Side-chain chemistry of a minibinder against a Death-on-curing family protein

The chosen site on this Death-on-curing family protein from Secundilactobacillus posed a problem of mixed chemistry. Its helices and loops placed aliphatic side chains among acidic and basic ones, so a binder had to cover nonpolar surface without stranding charges away from water. Every structure and binding outcome described here was predicted by computation, and none was measured.

The target sequence was: MRYLTADELVAINSHLALKEGKQPGIAKAEQLNKIIAVPQANFYDHSLREMVANKTGFLLAAIISGKPFSTNNLQTAVIAVAALADLNDYELTFSTSQLADLAVELEHTDSEAIDYDRLFKLFDANLKMK

The starting design, a minibinder of 78 residues, was: QELTPEETGEIILLYFIRVFRRIEEEDEGENNLLVRFIMENAEEMLRAFRKRFPIPDELYEEAMETFERARRKMRRRR

Computed backbone of the complex, before any changes:
């Protein structure tokens, strides 16, 4: 499975911030490092489809909850999960409003309270092979 | 640890250079969403970046050259 790198996440975030006339920045470098490291921990019992669904779900939650960037964390997370699925020959099928609503929900959920089983099932149900 | 605007700008610009180099060097298709998102507006984004951060001219020129090499490589893959 192809993963996003820290450089690629920073590029996405900086583009979004600059387009809105905001100052880009890395607010929490340790969170950025964790977000990148955790998805690359391999579990051999998963199909590619399951890995893509779980890792895109995790990535959305991790960026929104961890807030590694100074601005545009929510928008960065949304673009990042779409890009991650696409890099692995999958497409997320959420509507824009569905993904935005989910992102807002995660923003208002304590990191310890995030229901990852529900999140992974939701991503699996909204994933198709390209 | 707090970074100056100059240090912040240099770090972010170095990340862009790494991404452009990866796009140039790796045979990832130009149709993937990540490459298109980053490359379609990169020139405008780099110019906006230059306006907002005090960065050395040499580093900006390196970023633009690396972007241009990546863009030329993508066009040859098509």
């Amino acid at each position: 499975m192809r993963y996003l790198t820290a450089d690629e996440l920073v590029a996405i975030n900086s583009h979004l911030a600059l387009k809105e006339g905001k100052q880009p920045g890395i607010a929490k470098a340790e969170q950025l490092n964790k977000i990148i490291a955790v998805p690359q921990a391999n579990f051999y019992d998963h199909s590619l489809r399951e890995m893509v669904a779980n890792k895109t779900g995790f990535l959305l939650a991790a960026i929104i909850s961890g807030k590694p960037f100074s601005t545009n964390n929510l928008q960065t997370a949304v673009i990042a999960v779409a890009a991650l699925a696409d890099l692995n020959d999958y497409e997320l099928t959420f509507s824009t409003s569905q993904l935005a609503d989910l992102a807002v929900e995660l923003e208002h959920t304590d990191s310890e309270a995030i229901d990852y089983d529900r999140l992974f099932k939701l991503f699996d149900a909204n994933l198709k092979m390209k | 640890q707090e970074l100056t605007p100059e240090e912040t700008g240099e770090i972010i610009l170095l990340y862009f250079i790494r991404v452009f180099r990866r796009i140039e060097e790796e045979d990832e298709g130009e149709n993937n969403l990540l490459v298109r998102f980053i490359m379609e507006n990169a020139e405008e984004m780099l110019r906006a970046f230059r306006k907002r951060f005090p960065i050395p001219d040499e580093l900006y020129e390196e970023a633009m050259e690396t972007f241009e090499r990546a863009r030329r490589k993508m066009r040859r893959r098509r």

The binder met the target through its first two helices and adjoining loops. All mutations were in the binder, and each design was built from the best design so far, initially the starting sequence.

Following mutation of glutamate 28 to tryptophan and leucine 34 to aspartate, the complex was predicted to be far less stable. Loop residue Glu28 had formed a salt bridge with the target's Arg2, while Leu34, in the second helix, had rested among the target's Leu4, Glu8, Ile12, Ala83 and Leu87. The variant could not be placed reliably. A carboxylate in that largely nonpolar pocket was plausibly costly, although neither mutation was tested alone.

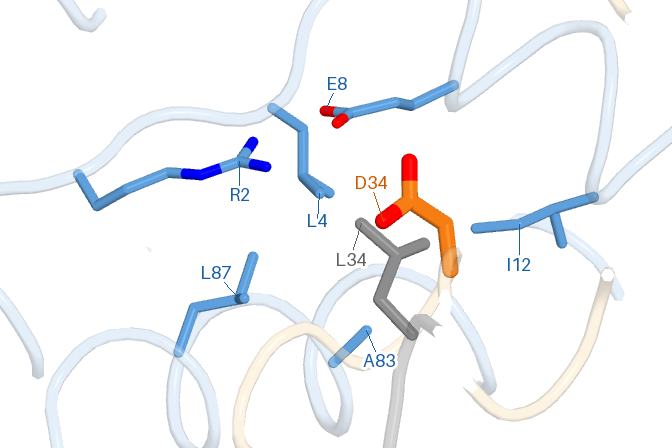
Leucine 34 to aspartate, overlaid on the earlier pose near target Leu4, Glu8, Ile12 and Leu87, with the old side chain gray, the new one orange and target residues blue. Here and below, any dashes link polar atoms that lie close in one sampled model; a bond that most other predictions lack is treated as absent in the text.

With phenylalanine 37 changed to serine, the target was predicted to be engaged far more weakly. This second-helix ring had covered the target's Ile12, His15, Leu16 and Ile79, and without it no dependable binding arrangement emerged. Serine was presumably too small and polar to cover that patch.

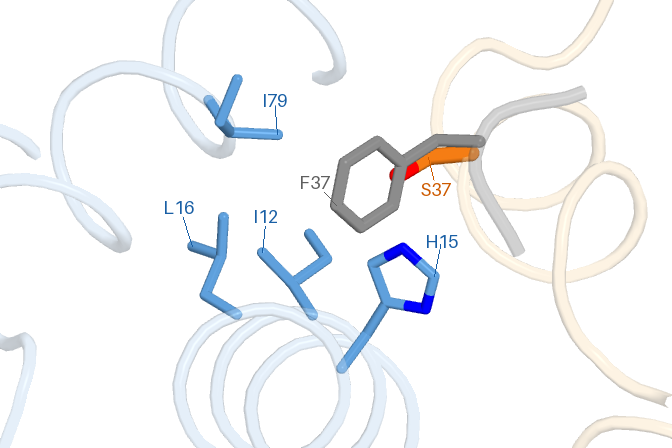
Phenylalanine 37 to serine, overlaid on the earlier pose near target Ile12, His15, Leu16 and Ile79.

Mutation of tyrosine 15 to asparagine, in the first helix, likely favored complex formation. Asparagine still lay against the target's Asp7 and Val10 but no longer reached its Ile26, and the binder's Arg22 lost its bonds to target Thr5 and Asp7. Such losses did not explain the gain, though a compact polar group may have suited the neighboring carboxylate. This became the best design so far.

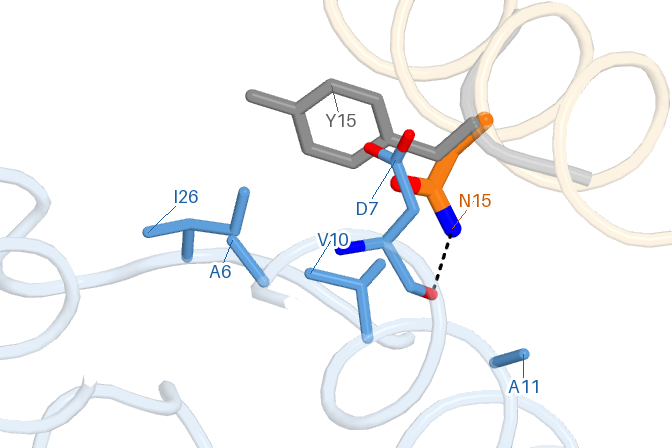
Tyrosine 15 to asparagine, beside target Asp7, Val10 and Ile26.

Relative to that design, changing asparagine 32 to serine and leucine 34 to isoleucine gave a predicted binder of about equal strength. Either residue at loop position 32 only grazed the target's Asp86 and Leu87. Isoleucine kept the pocket contacts except target Leu4, suggesting that a similar aliphatic group could serve, although the binder's Glu28 lost its salt bridge. Neither mutation was retained.

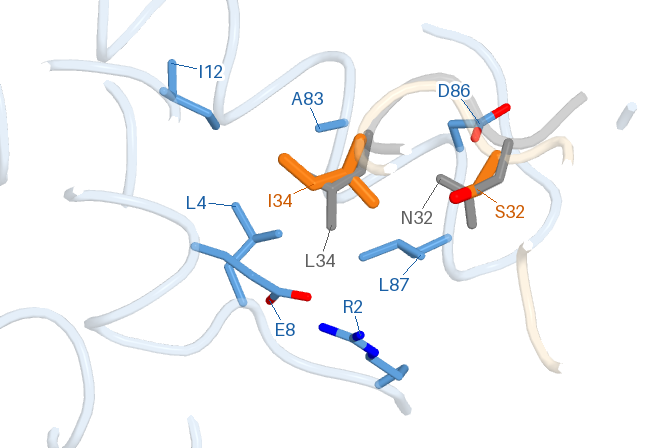
Asparagine 32 to serine and leucine 34 to isoleucine, near target Leu4, Ile12, Asp86 and Leu87.

After mutation of arginine 18 to tyrosine, the modelled complex was less stable. Both side chains reached from the first helix to the target's Asp7, but only arginine formed a salt bridge. Charge pairing therefore seemed to matter more than contact alone.

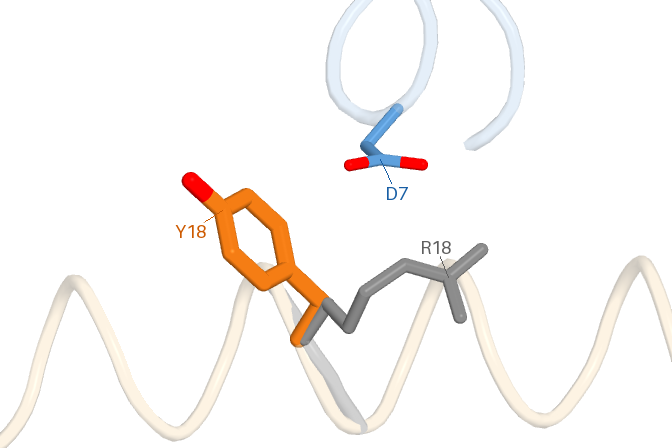
Arginine 18 to tyrosine, beside target Asp7.

With arginine 22 to methionine, leucine 34 to methionine and phenylalanine 53 to aspartate in place, predicted engagement was far poorer. The binder's Arg22 had paired with target Glu8, Leu34 had filled its pocket, and loop residue Phe53 had lain on target Gln23 and Pro24. No credible placement was obtained, and the loss could not be assigned to one mutation.

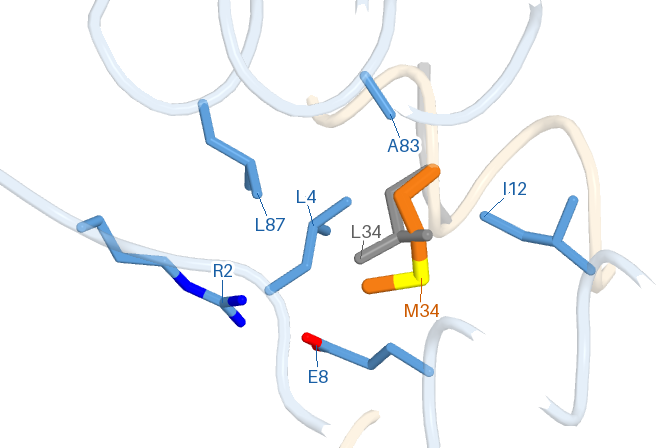
Leucine 34 to methionine, with target Leu4, Glu8, Ile12, Ala83 and Leu87.

Together, asparagine 15 to histidine, phenylalanine 16 to leucine and phenylalanine 49 to isoleucine were predicted to favor complex formation strongly. The new histidine hydrogen-bonded to the target's Asp7 while still touching its Val10. The binder's Leu16 kept target Ala11 but released Ser14 and His15, and its Ile49 kept target Leu18. In the second helix, Asn41, Met45 and Ala48 gained contacts with target His15, Ser14 and Leu18, respectively, while Met45 left Leu18. The hydrogen bond and closer seating of this helix may both have helped. All three mutations were carried forward.

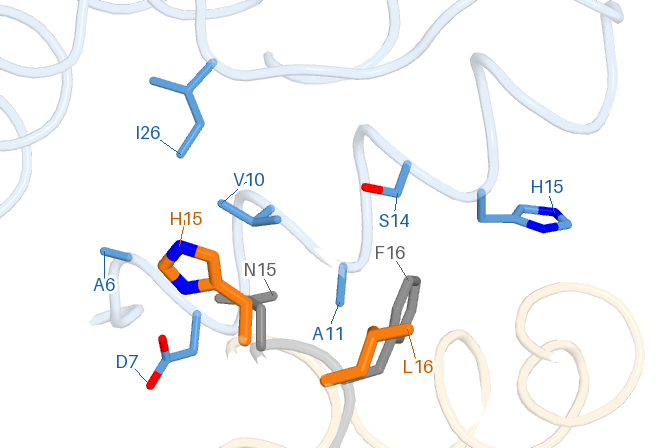
Asparagine 15 to histidine and phenylalanine 16 to leucine, near target Asp7, Val10, Ala11 and Ser14.

Compared with this new best design, asparagine 41 to threonine with phenylalanine 53 to histidine made a far poorer predicted binder. Threonine added a hydrogen bond to the target's His15, whereas the binder's His53 kept target Gln23 but lost Pro24. The new bond evidently did not compensate, but the contacts hardly explained so large a decline.

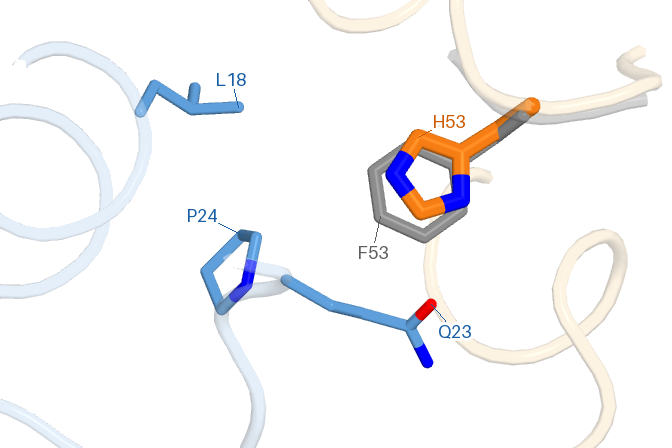
Phenylalanine 53 to histidine, near target Leu18, Gln23 and Pro24.

Following mutation of leucine 34 to proline, the computed complex was far less stable. Proline retained the target's Leu4, Ala83 and Leu87 but lost Glu8 and Ile12. Besides filling less of the pocket, it lacked a backbone amide hydrogen and may have distorted the start of the second helix.

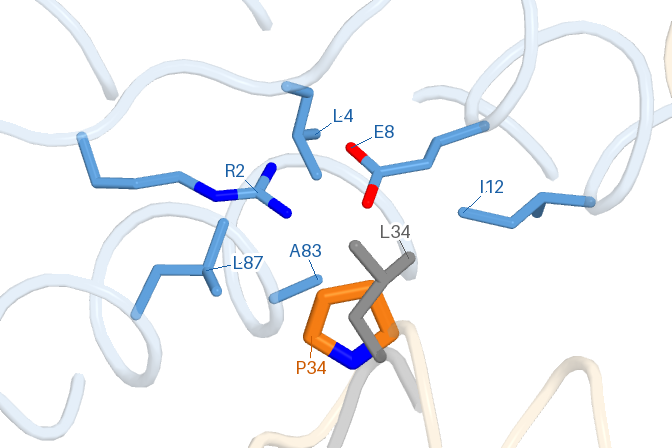
Leucine 34 to proline, among target Leu4, Glu8, Ile12, Ala83 and Leu87.

With leucine 16 to phenylalanine, phenylalanine 37 to tryptophan and asparagine 41 to phenylalanine in place, the target was predicted to be engaged less well. The binder's Phe16 still touched target Ala11, which Phe41 now also reached, while Trp37 lost target Leu16. Nearby, the binder's Leu33 lost target Ala82 and Asp86, including a backbone hydrogen bond to the latter. The combined bulk may have shifted the second helix.

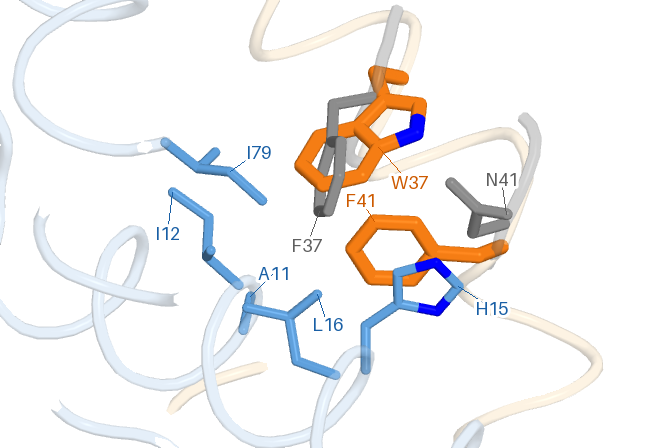
Phenylalanine 37 to tryptophan and asparagine 41 to phenylalanine, near target Ala11, Ile12, His15 and Leu16.

Leucine 34 to methionine with phenylalanine 53 to alanine likely left complex formation about unchanged. Methionine retained only the target's Glu8, alanine made no lasting contact, and the binder's Arg22 lost its salt bridge. The contacts did not account for this tolerance, which suggested that the ring at position 53 was dispensable and that methionine alone had not caused the earlier failure. The pair was not kept.

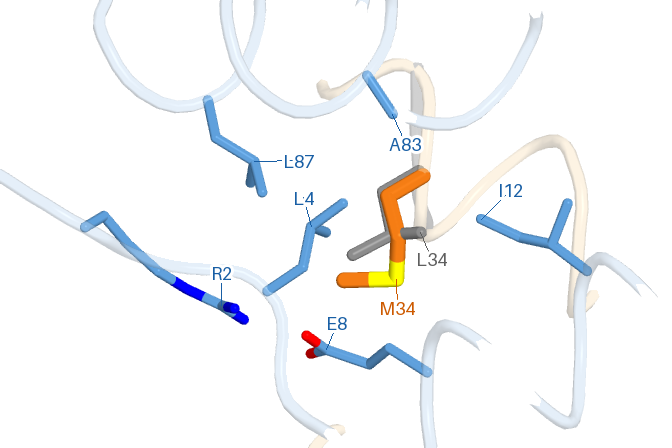
Leucine 34 to methionine, near target Leu4, Glu8, Ile12 and Leu87.

Relative to the best design so far, leucine 34 to tryptophan, isoleucine 38 to leucine and arginine 52 to glutamine produced a far weaker predicted binder. Tryptophan lost the target's Leu4 and Leu87 and reached its Ala11, which the binder's Leu38 now only skimmed. Glutamine gave up arginine's hydrogen bond to the backbone of target Lys22. The binder's Leu33 and Phe37 also shed contacts, consistent with an oversized indole displacing its neighbors.

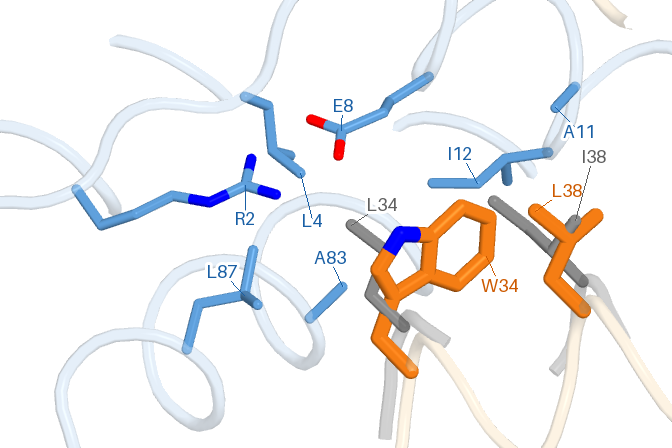
Leucine 34 to tryptophan and isoleucine 38 to leucine, near target Leu4, Ala11, Ile12 and Leu87.

After proline 5 to leucine and valine 19 to alanine, both in the first helix, the complex was predicted to be more stable. Leucine brushed the target's Gln23, where proline had made no persistent contact, and alanine kept target Asp7 while releasing Glu8. These small differences explained little, although both new residues generally favor helices. This design became the best so far.

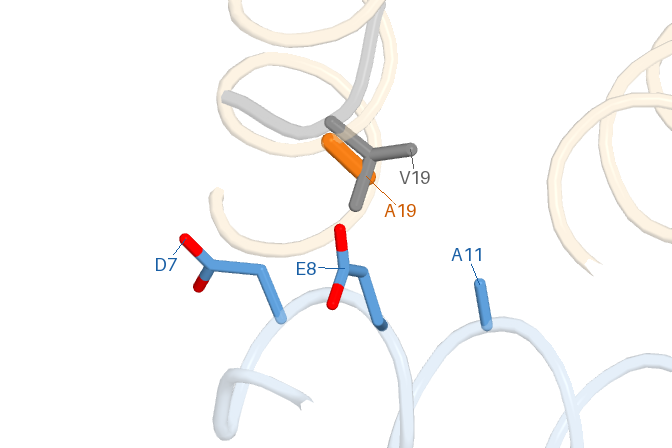
Valine 19 to alanine, beside target Asp7, Glu8 and Ala11.

With leucine 34 changed to phenylalanine and phenylalanine 53 to tyrosine, modelled engagement of the target was far worse. Tyrosine preserved the contacts with target Gln23 and Pro24, but the binder's Phe34 lost target Ala83, and its Asn41 lost a hydrogen bond to target His15. As with tryptophan, a rigid ring may have fitted the pocket badly, though its effect was not isolated.

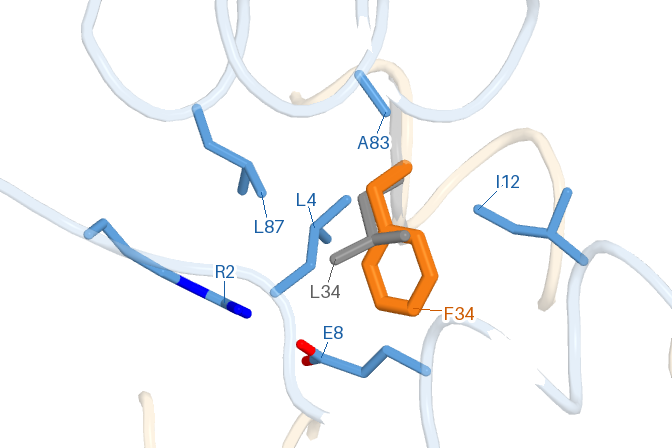
Leucine 34 to phenylalanine, among target Leu4, Glu8, Ile12, Ala83 and Leu87.

Mutation of histidine 15 to phenylalanine was predicted to disfavor complex formation strongly. Phenylalanine retained the target's Asp7, Val10 and Ile26 and added Ala6, but could not hydrogen-bond to Asp7. Together with the tyrosine and asparagine results, this suggested that the position preferred a compact polar group to a larger ring.

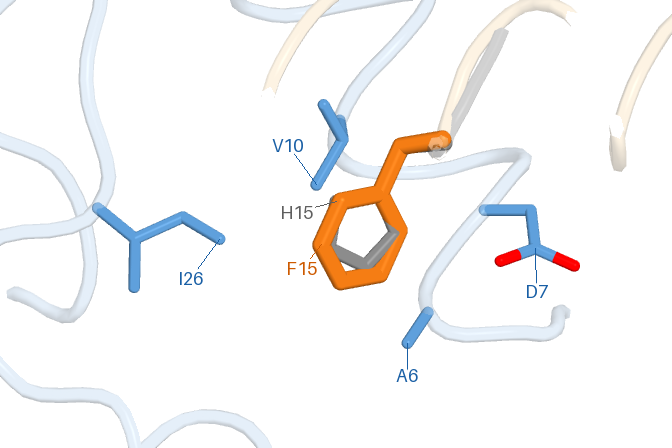
Histidine 15 to phenylalanine, beside target Ala6, Asp7, Val10 and Ile26.

Against the best design so far, arginine 18 to lysine, phenylalanine 37 to glutamate and arginine 52 to glutamate gave a poorer predicted binder. Lysine, although positive, did not reproduce the salt bridge to target Asp7. The binder's Glu37 hydrogen-bonded to target His15 and touched Ile79 but abandoned Ile12 and Leu16, while its Glu52 made no sustained contact. The losses at positions 18 and 37 echoed the earlier single mutations.

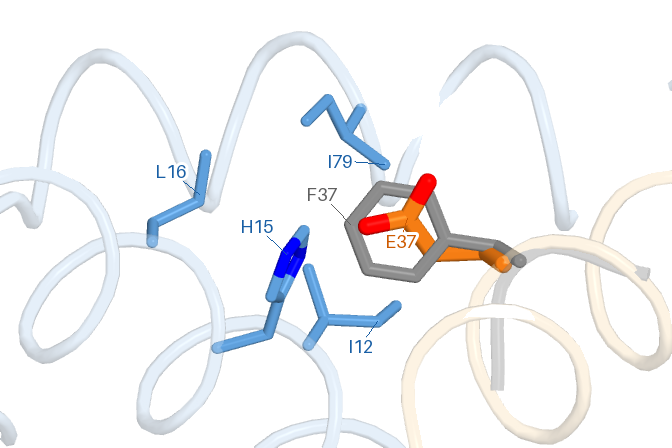
Phenylalanine 37 to glutamate, near target Ile12, His15, Leu16 and Ile79.

Following glutamate 28 to methionine, leucine 33 to phenylalanine and arginine 52 to proline, the modelled complex was about equally stable. Methionine forfeited the salt bridge to target Arg2, and proline retained only target Leu18. The binder's Phe33 kept the backbone hydrogen bond to target Asp86 and additionally reached Ile79, while its Leu34 lost target Ile12 and Leu87. Gains and losses may have cancelled, and the mutations were not adopted.

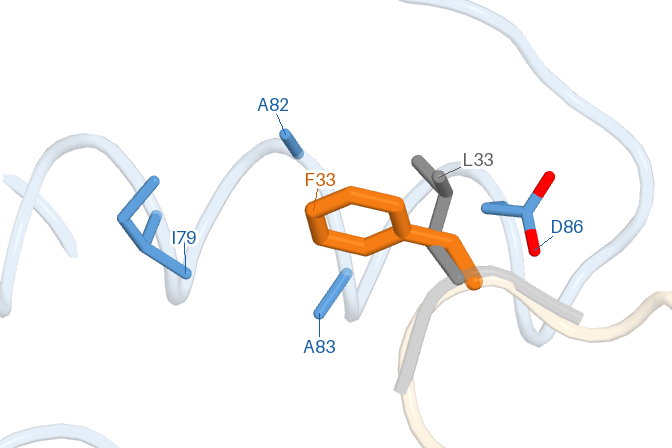
Leucine 33 to phenylalanine, beside target Ile79, Ala82, Ala83 and Asp86.

With asparagine 32 to phenylalanine and phenylalanine 53 to histidine in place, the target was predicted to be held less well. The binder's Phe32 added target Asp86 to its contact with Leu87, while His53 only grazed target Gln23 and Pro24. A nonpolar ring beside a carboxylate may have been unfavorable, but the histidine could equally have been responsible.

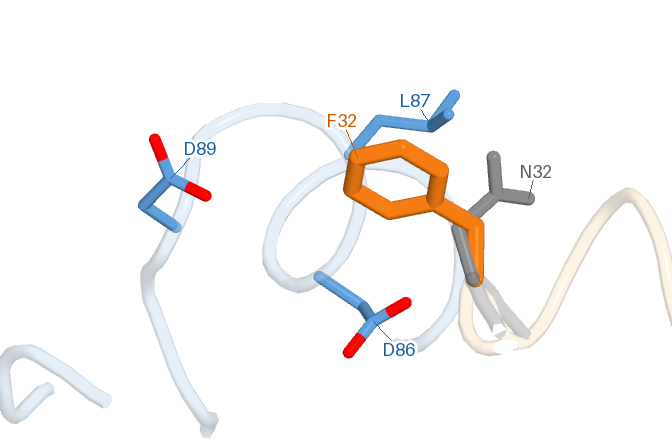
Asparagine 32 to phenylalanine, near target Asp86, Leu87 and Asp89.

Mutation of arginine 52 to alanine likely left complex formation essentially unaffected. Alanine lost the contacts with target Leu18 and Gly21 and the hydrogen bond to the backbone of Lys22. These interactions at the end of the second helix apparently contributed little, and the mutation was not retained.

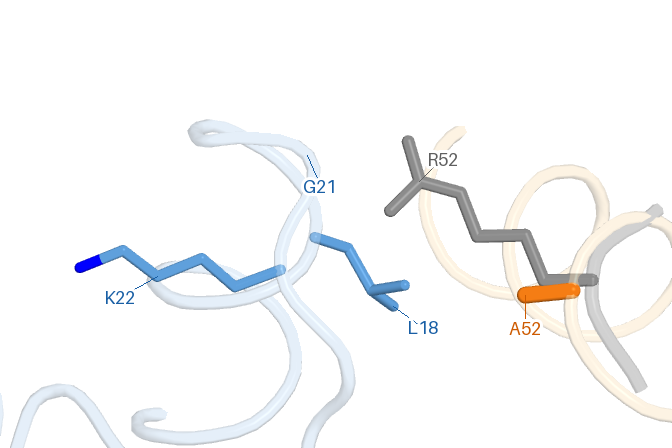
Arginine 52 to alanine, near target Leu18, Gly21 and Lys22.

The best design overall carried proline 5 to leucine, tyrosine 15 to histidine, phenylalanine 16 to leucine, valine 19 to alanine and phenylalanine 49 to isoleucine. It was predicted to bind far better than the starting design, with a confidently modelled interface.

Its sequence was: QELTLEETGEIILLHLIRAFRRIEEEDEGENNLLVRFIMENAEEMLRAIRKRFPIPDELYEEAMETFERARRKMRRRR

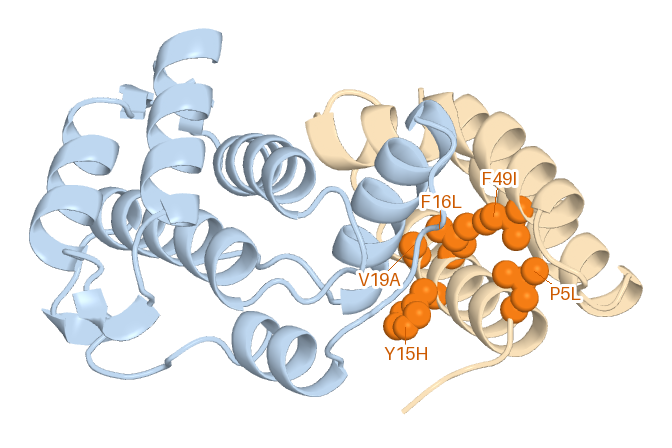
The whole final complex, with the target pale blue, the binder pale orange and side chains differing from the start as orange spheres.

Taken together, the predictions favored two nonpolar anchors on the binder's second helix: phenylalanine at position 37, over target Ile12, His15, Leu16 and Ile79, and a medium-sized aliphatic residue such as leucine at position 34, in the pocket around target Leu4, Ile12, Ala83 and Leu87. On the first helix they favored polar partners for target Asp7, namely a hydrogen-bonding histidine at position 15 and a salt-bridging arginine at position 18. Leucine at binder positions 5 and 16, alanine at 19 and isoleucine at 49 were supported only in combination. The binder's Arg52 appeared dispensable, and position 53 tolerated alanine, although every design with a polar residue there fared worse. The predictions argued against small or charged residues at 37, proline at 34, large rings at 15 and, less certainly, aromatic or acidic residues at 34.